# Mutating a nanobody against a DUF2835 family protein

Our target is a bacterial DUF2835 family protein: MFVRLAISQEELLRLYRGSARTVSALAEDGRRIRFPADALRRLVTDKGVYGQFVIEFDDQHKLVSIQPSSKG

We start from this nanobody: QVQLQESGGGLVQAGGSLRLSCAASGTIGRVLYEGWYRQAPGKQREWVAGIIFGKLILYADFVKGRFTISRDNAKNTVFLQMNSLKPEDTAVYYCNRQESSLSPEDDPWGKGTQVTVSS

Every structure and outcome here is a model's prediction, not an experimental measurement.

## Round 1: L32K+I52D

L32K+I52D probably impairs binding, and severely. In the parent sequence, our best design so far, Leu32 in CDR1 rests against target Tyr16, Arg21 and Asp38, and Ile52 in CDR2 against target Leu12 and Tyr16. The variant has no reliable pose. Burying aspartate against nonpolar side chains could be costly, as could bringing lysine near arginine. We keep the parent sequence.

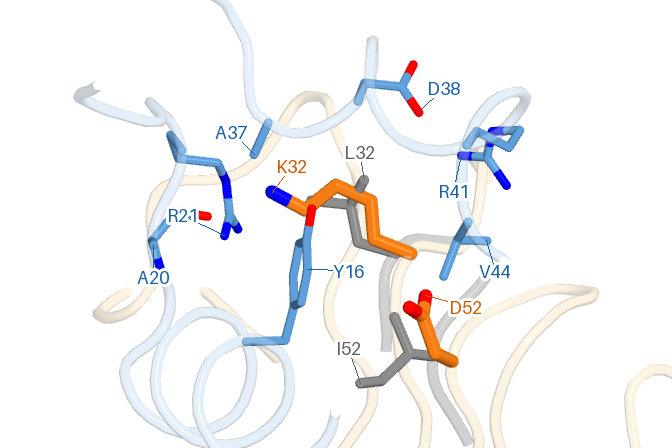
L32K+I52D is laid onto the parent pose, with old side chains gray, new ones orange, and target residues, including Tyr16, Arg21 and Asp38, blue. Dashes in these pictures mark polar contacts in a single prediction; a bond that most other predictions lack is treated as absent in the text.

## Round 2: F53N+D107Q

With F53N+D107Q, the binder's hold is predicted to loosen. Binder Phe53 sits among target Tyr16, Leu40, Arg41 and Val44, while Asp107 in CDR3 forms a salt bridge with target Arg21. The variant cannot be placed with confidence. Presumably asparagine offers too little nonpolar surface, or neutral glutamine forfeits a useful charge pair. Neither mutation stays.

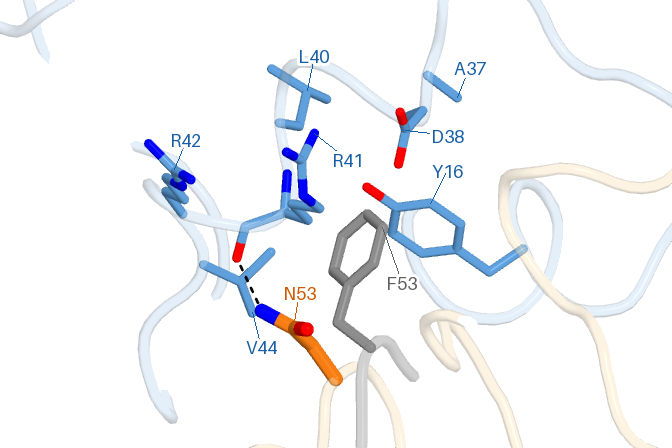
F53N is shown with target Tyr16, Leu40, Arg41 and Val44.

## Round 3: K55L+L58H

K55L+L58H, within CDR2, is expected to disfavor binding. Binder Lys55 donates a hydrogen bond to the backbone of target Arg41, which a leucine side chain cannot do, and binder Leu58 leans on target Gln9 and Leu13. With the new pose uncertain, we cannot say which mutation is responsible, and we drop both.

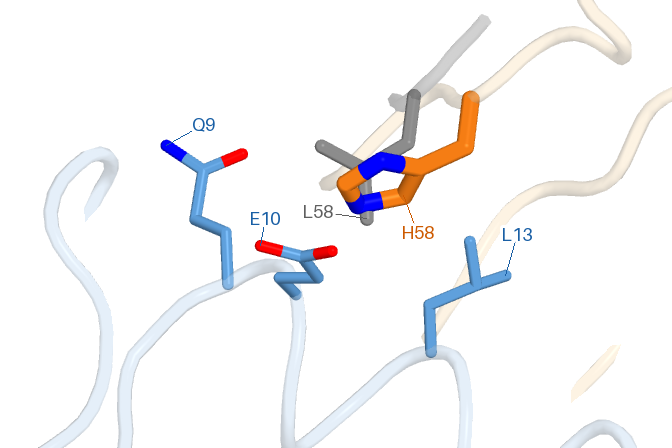
L58H is shown beside target Gln9, Glu10 and Leu13.

## Round 4: L32D+S101D

Following L32D+S101D, the nanobody is predicted to bind more tightly. Like the leucine before it, binder Asp32 touches target Tyr16, but it leaves target Arg21 and forms a salt bridge with target Arg41. That attraction may outweigh the nearby negative charge of target Asp38.

Position 101 in CDR3 makes no consistent contact before or after, although neighboring Ser100 trades its packing against target Asp38 for a hydrogen bond. Both mutations enter the parent sequence.

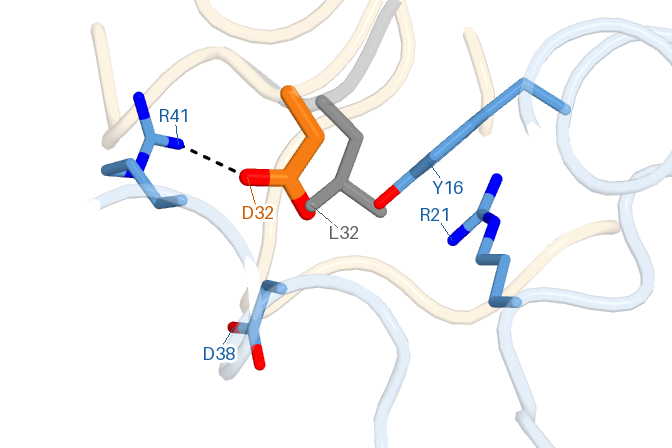
L32D is shown among target Tyr16, Arg21, Asp38 and Arg41.

## Round 5: Y33R+L56T

For Y33R+L56T, the forecast is a major impairment. Tyr33 in CDR1 lies against target Tyr16, and Leu56 in CDR2 against target Gln9, Val44 and Asp46. No trustworthy pose emerges for the variant. Swapping a ring for a charge and shortening leucine to threonine may both erode nonpolar packing. We discard the pair.

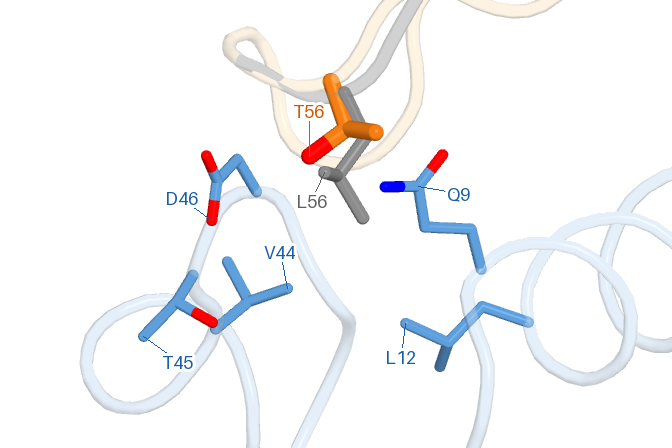
L56T is laid onto the parent pose near target Gln9, Val44 and Asp46.

## Round 6: F53V+P104L

With F53V+P104L in place, the modelled grip loosens greatly. Binder Phe53 spans target Tyr16, Asp38, Leu40, Arg41 and Val44, while Pro104 in CDR3 meets target Arg21. We have no dependable new contacts to inspect. Valine is hydrophobic but may be too short to replace the ring, and losing proline could make CDR3 floppier. The parent sequence stands.

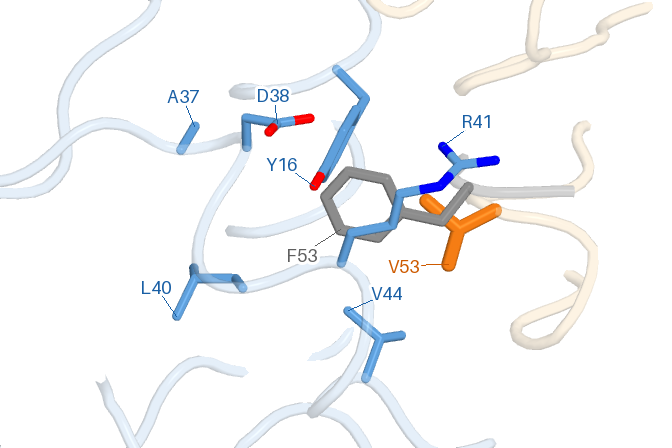
F53V is shown with target Tyr16, Asp38, Leu40, Arg41 and Val44.

## Round 7: Y33F+L58H

Y33F+L58H is predicted to favor binding. Binder Phe33 keeps the tyrosine's contact with target Tyr16 and adds target Leu13, a natural partner for a ring without a hydroxyl. Binder His58 preserves leucine's contacts with target Gln9 and Leu13, and its polar ring adds a hydrogen bond to that glutamine. Binder Asp32 also gains a hydrogen bond to target Tyr16.

Notice that L58H also appears in round 3, with a different partner and background: a losing pair does not condemn each member. We carry both mutations forward.

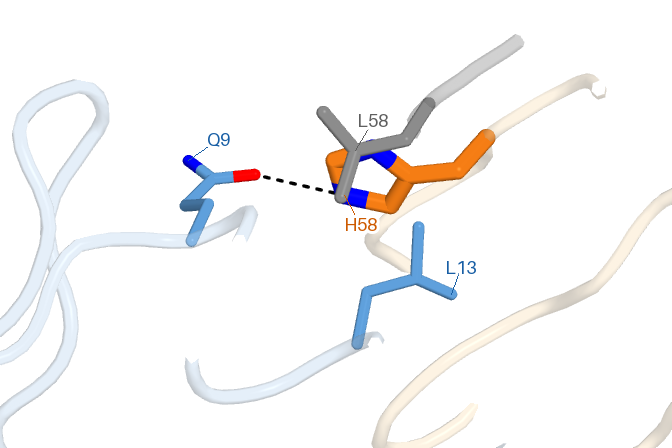
L58H is shown against target Gln9 and Leu13.

## Round 8: D32L+H58L

After D32L+H58L, we expect much weaker binding. Binder Leu32 regains contact with target Arg21, but gives up the salt bridge to target Arg41 and the hydrogen bond to target Tyr16. Binder Leu58 still touches target Gln9 and Leu13, without a hydrogen bond, and binder Ser100 loses its bond to target Asp38. Packing alone seems a poor substitute for these polar links, so we reject the reversions.

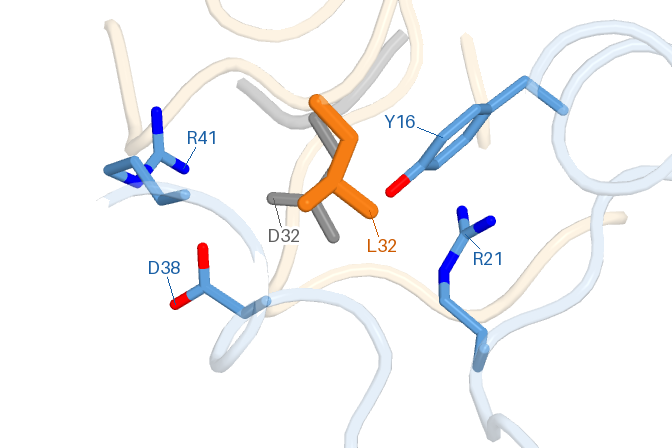
D32L is shown with target Tyr16, Arg21, Asp38 and Arg41.

## Round 9: V31I+D32Y

V31I+D32Y is a probable impairment, and a large one. Val31 in CDR1 hydrogen-bonds to target Arg41 through its backbone, which isoleucine could also do. Tyrosine at binder position 32, however, is bulky and cannot reproduce aspartate's salt bridge to that arginine. It is the likelier culprit, though the pose is too uncertain to tell. We keep neither.

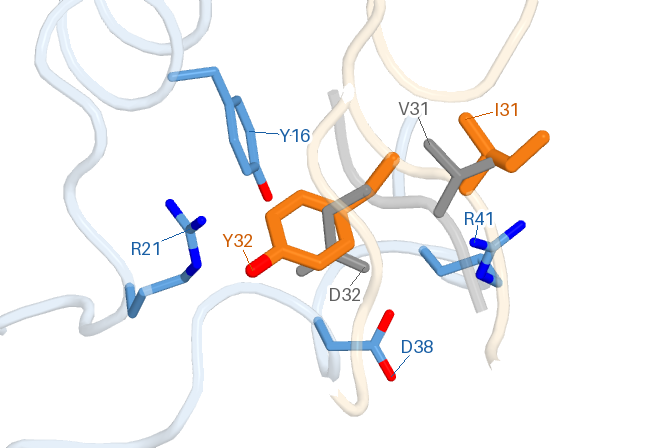
V31I+D32Y is shown near target Tyr16, Asp38 and Arg41.

## Round 10: I52M+H58Y

Given I52M+H58Y, the binder's hold is expected to slacken. Binder Met52 retains isoleucine's contacts with target Leu12, Leu13 and Tyr16 and reaches target Gln9. Binder Tyr58 loses histidine's hydrogen bond and touches only target Leu13.

The pose also shifts, perhaps to accommodate the longer side chains. Binder Arg30 abandons its salt bridge with target Asp38 for a hydrogen bond to the backbone of target Val44, and framework Tyr37 engages target Tyr16 and Arg17. These gains apparently do not cover the losses, and the parent sequence stays.

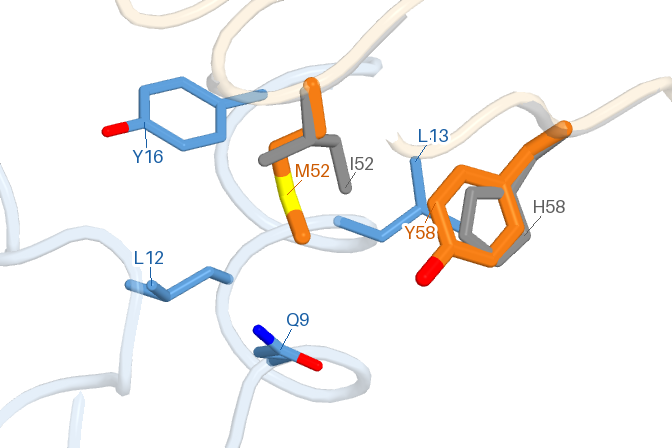
I52M+H58Y is shown near target Gln9, Leu12, Leu13 and Tyr16, with the old binder laid onto the new pose.

## Round 11: E99L+P104S

E99L+P104S, within CDR3, has a roughly neutral influence on predicted binding. Binder Glu99 only grazes target Arg21, whereas Leu99 hydrogen-bonds to it through the binder's backbone. Binder Pro104 rests on the same arginine, whereas Ser104 just brushes it and target Ser19. Binder Phe33 picks up target Arg17. The changes may cancel, or these side chains may matter little. We leave the parent sequence alone.

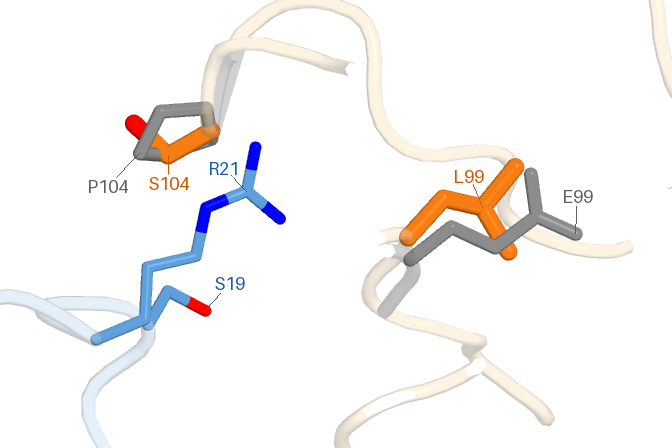
E99L+P104S is shown beside target Ser19 and Arg21.

## Round 12: R30Y+F53L

Following R30Y+F53L, the nanobody is predicted to bind far less tightly. Tyrosine lacks the charge that pairs binder Arg30 with target Asp38, and leucine lacks the broad face that binder Phe53 presents around target Tyr16, Leu40 and Val44. Either loss could explain why no convincing pose appears. Both mutations are set aside.

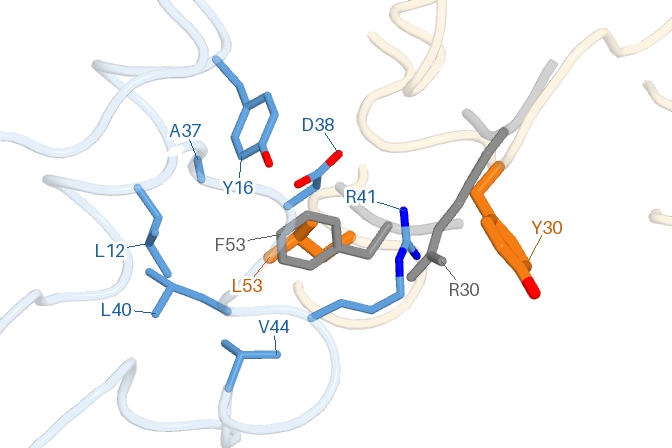
R30Y+F53L is shown with target Tyr16, Asp38, Leu40, Arg41 and Val44.

## Round 13: D32L+F33Y

D32L+F33Y probably impairs binding badly. Binder Leu32 again touches target Tyr16, Arg21 and Asp38 without aspartate's polar links, and binder Tyr33 keeps target Tyr16 but loses target Leu13. As in round 8, a steep drop accompanies D32L while binder Asp101 remains. That suggests Asp32 matters, although neither round changes it alone. We retain the parent sequence.

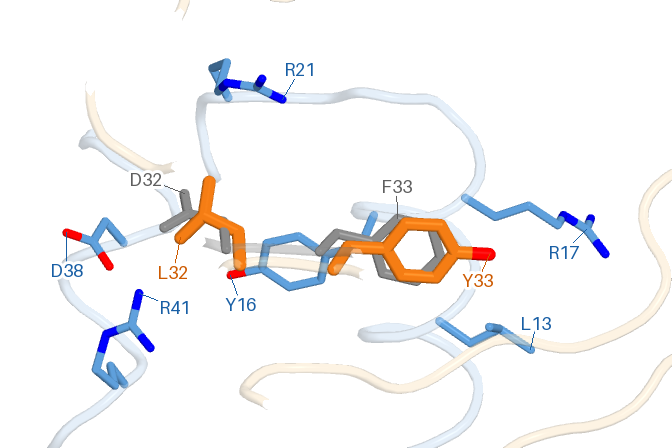
D32L+F33Y is shown among target Leu13, Tyr16, Arg21, Asp38 and Arg41.

## Round 14: I52L+Q98V

With I52L+Q98V present, the computed hold weakens sharply. Binder Leu52 meets target Leu12, Leu13 and Tyr16 just as isoleucine does. In CDR3, Val98 keeps glutamine's contacts with target Tyr16 and Arg21 but loses its hydrogen bond to that tyrosine's backbone.

Elsewhere, binder Arg30 loses its salt bridge, binder Asp32 its hydrogen bond, and framework Trp47 its contact with target Leu13. Altered side-chain branching may disturb the fit across the interface. We take neither mutation.

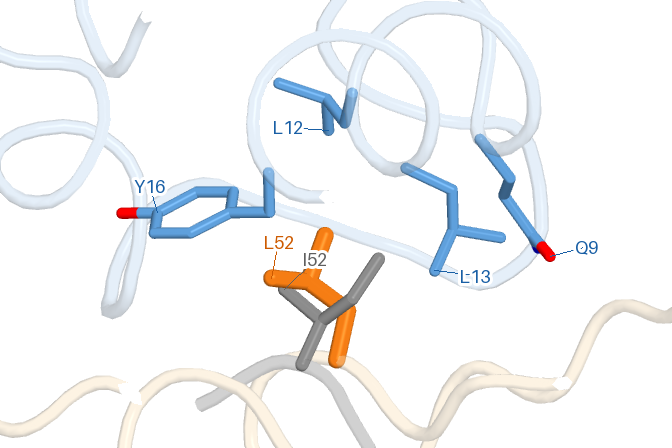
I52L is shown against target Gln9, Leu12, Leu13 and Tyr16.

## Round 15: I52P+F53D

I52P+F53D, within CDR2, is predicted to disfavor binding strongly. Together, binder Ile52 and Phe53 cover target Leu12, Leu13, Tyr16, Leu40 and Val44. The variant's placement is unresolved, but proline could distort the loop, and aspartate would bring a charge to a largely oily patch. The parent sequence is unchanged.

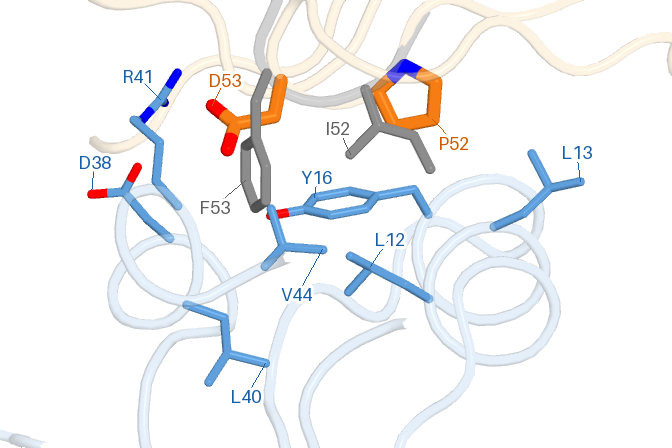
I52P+F53D is laid onto the parent pose near target Leu12, Leu13, Tyr16, Leu40 and Val44.

## Round 16: Q98M+E105G

After Q98M+E105G, we expect tighter binding. Binder Met98 gives up glutamine's hydrogen bond to the backbone of target Tyr16, yet lies against target Tyr16, Arg21 and now Ser19. That bond therefore seems dispensable, and a long, flexible side chain may fit where valine falls short.

Binder Phe53 adds contact with target Ala37, and binder Ser100 with target Asp38. Position 105 in CDR3 has no lasting contact either way, though glycine could help by changing the loop's shape. We adopt both mutations.

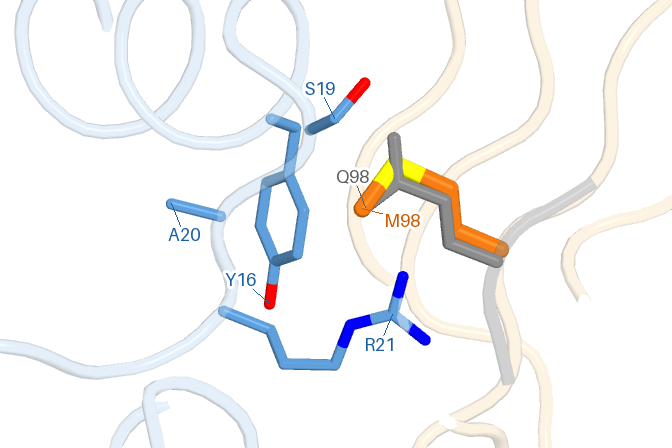
Q98M is shown with target Tyr16, Ser19 and Arg21.

## L32D+Y33F+L58H+Q98M+S101D+E105G

Our best design combines rounds 4, 7 and 16. It has a confidently modelled interface and is predicted to bind far better than the starting nanobody.

Here is its sequence: QVQLQESGGGLVQAGGSLRLSCAASGTIGRVDFEGWYRQAPGKQREWVAGIIFGKLIHYADFVKGRFTISRDNAKNTVFLQMNSLKPEDTAVYYCNRMESDLSPGDDPWGKGTQVTVSS

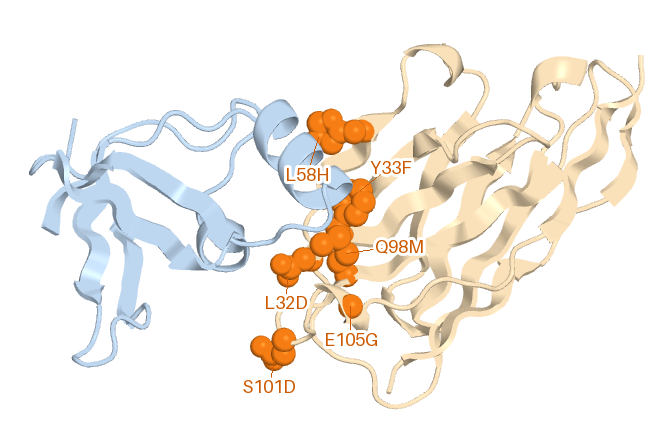
The whole final complex shows the target in pale blue, the binder in pale orange, and side chains that differ from the start as orange spheres.

So what does this target want? Remembering that the mutations come in pairs, we can say the predictions favor nonpolar cover around target Leu13 and Tyr16. The binder supplies it with Phe33, Trp47, Ile52 and a long, flexible Met98, while the ring of Phe53 extends to target Leu40 and Val44, with binder Leu56 alongside.

Around that core, the predictions favor matched polar partners: binder Asp32 for target Arg41 and Tyr16, binder Arg30 for target Asp38, binder His58 for target Gln9, and possibly binder Asp107 for target Arg21. Binder positions 99 and 104 look more forgiving.

They argue against putting charges at binder positions 33, 52 or 53, shrinking Phe53, or giving up the acid at position 32. Even conservative replacements for binder Ile52 deserve caution, since every pair that changes it weakens predicted binding.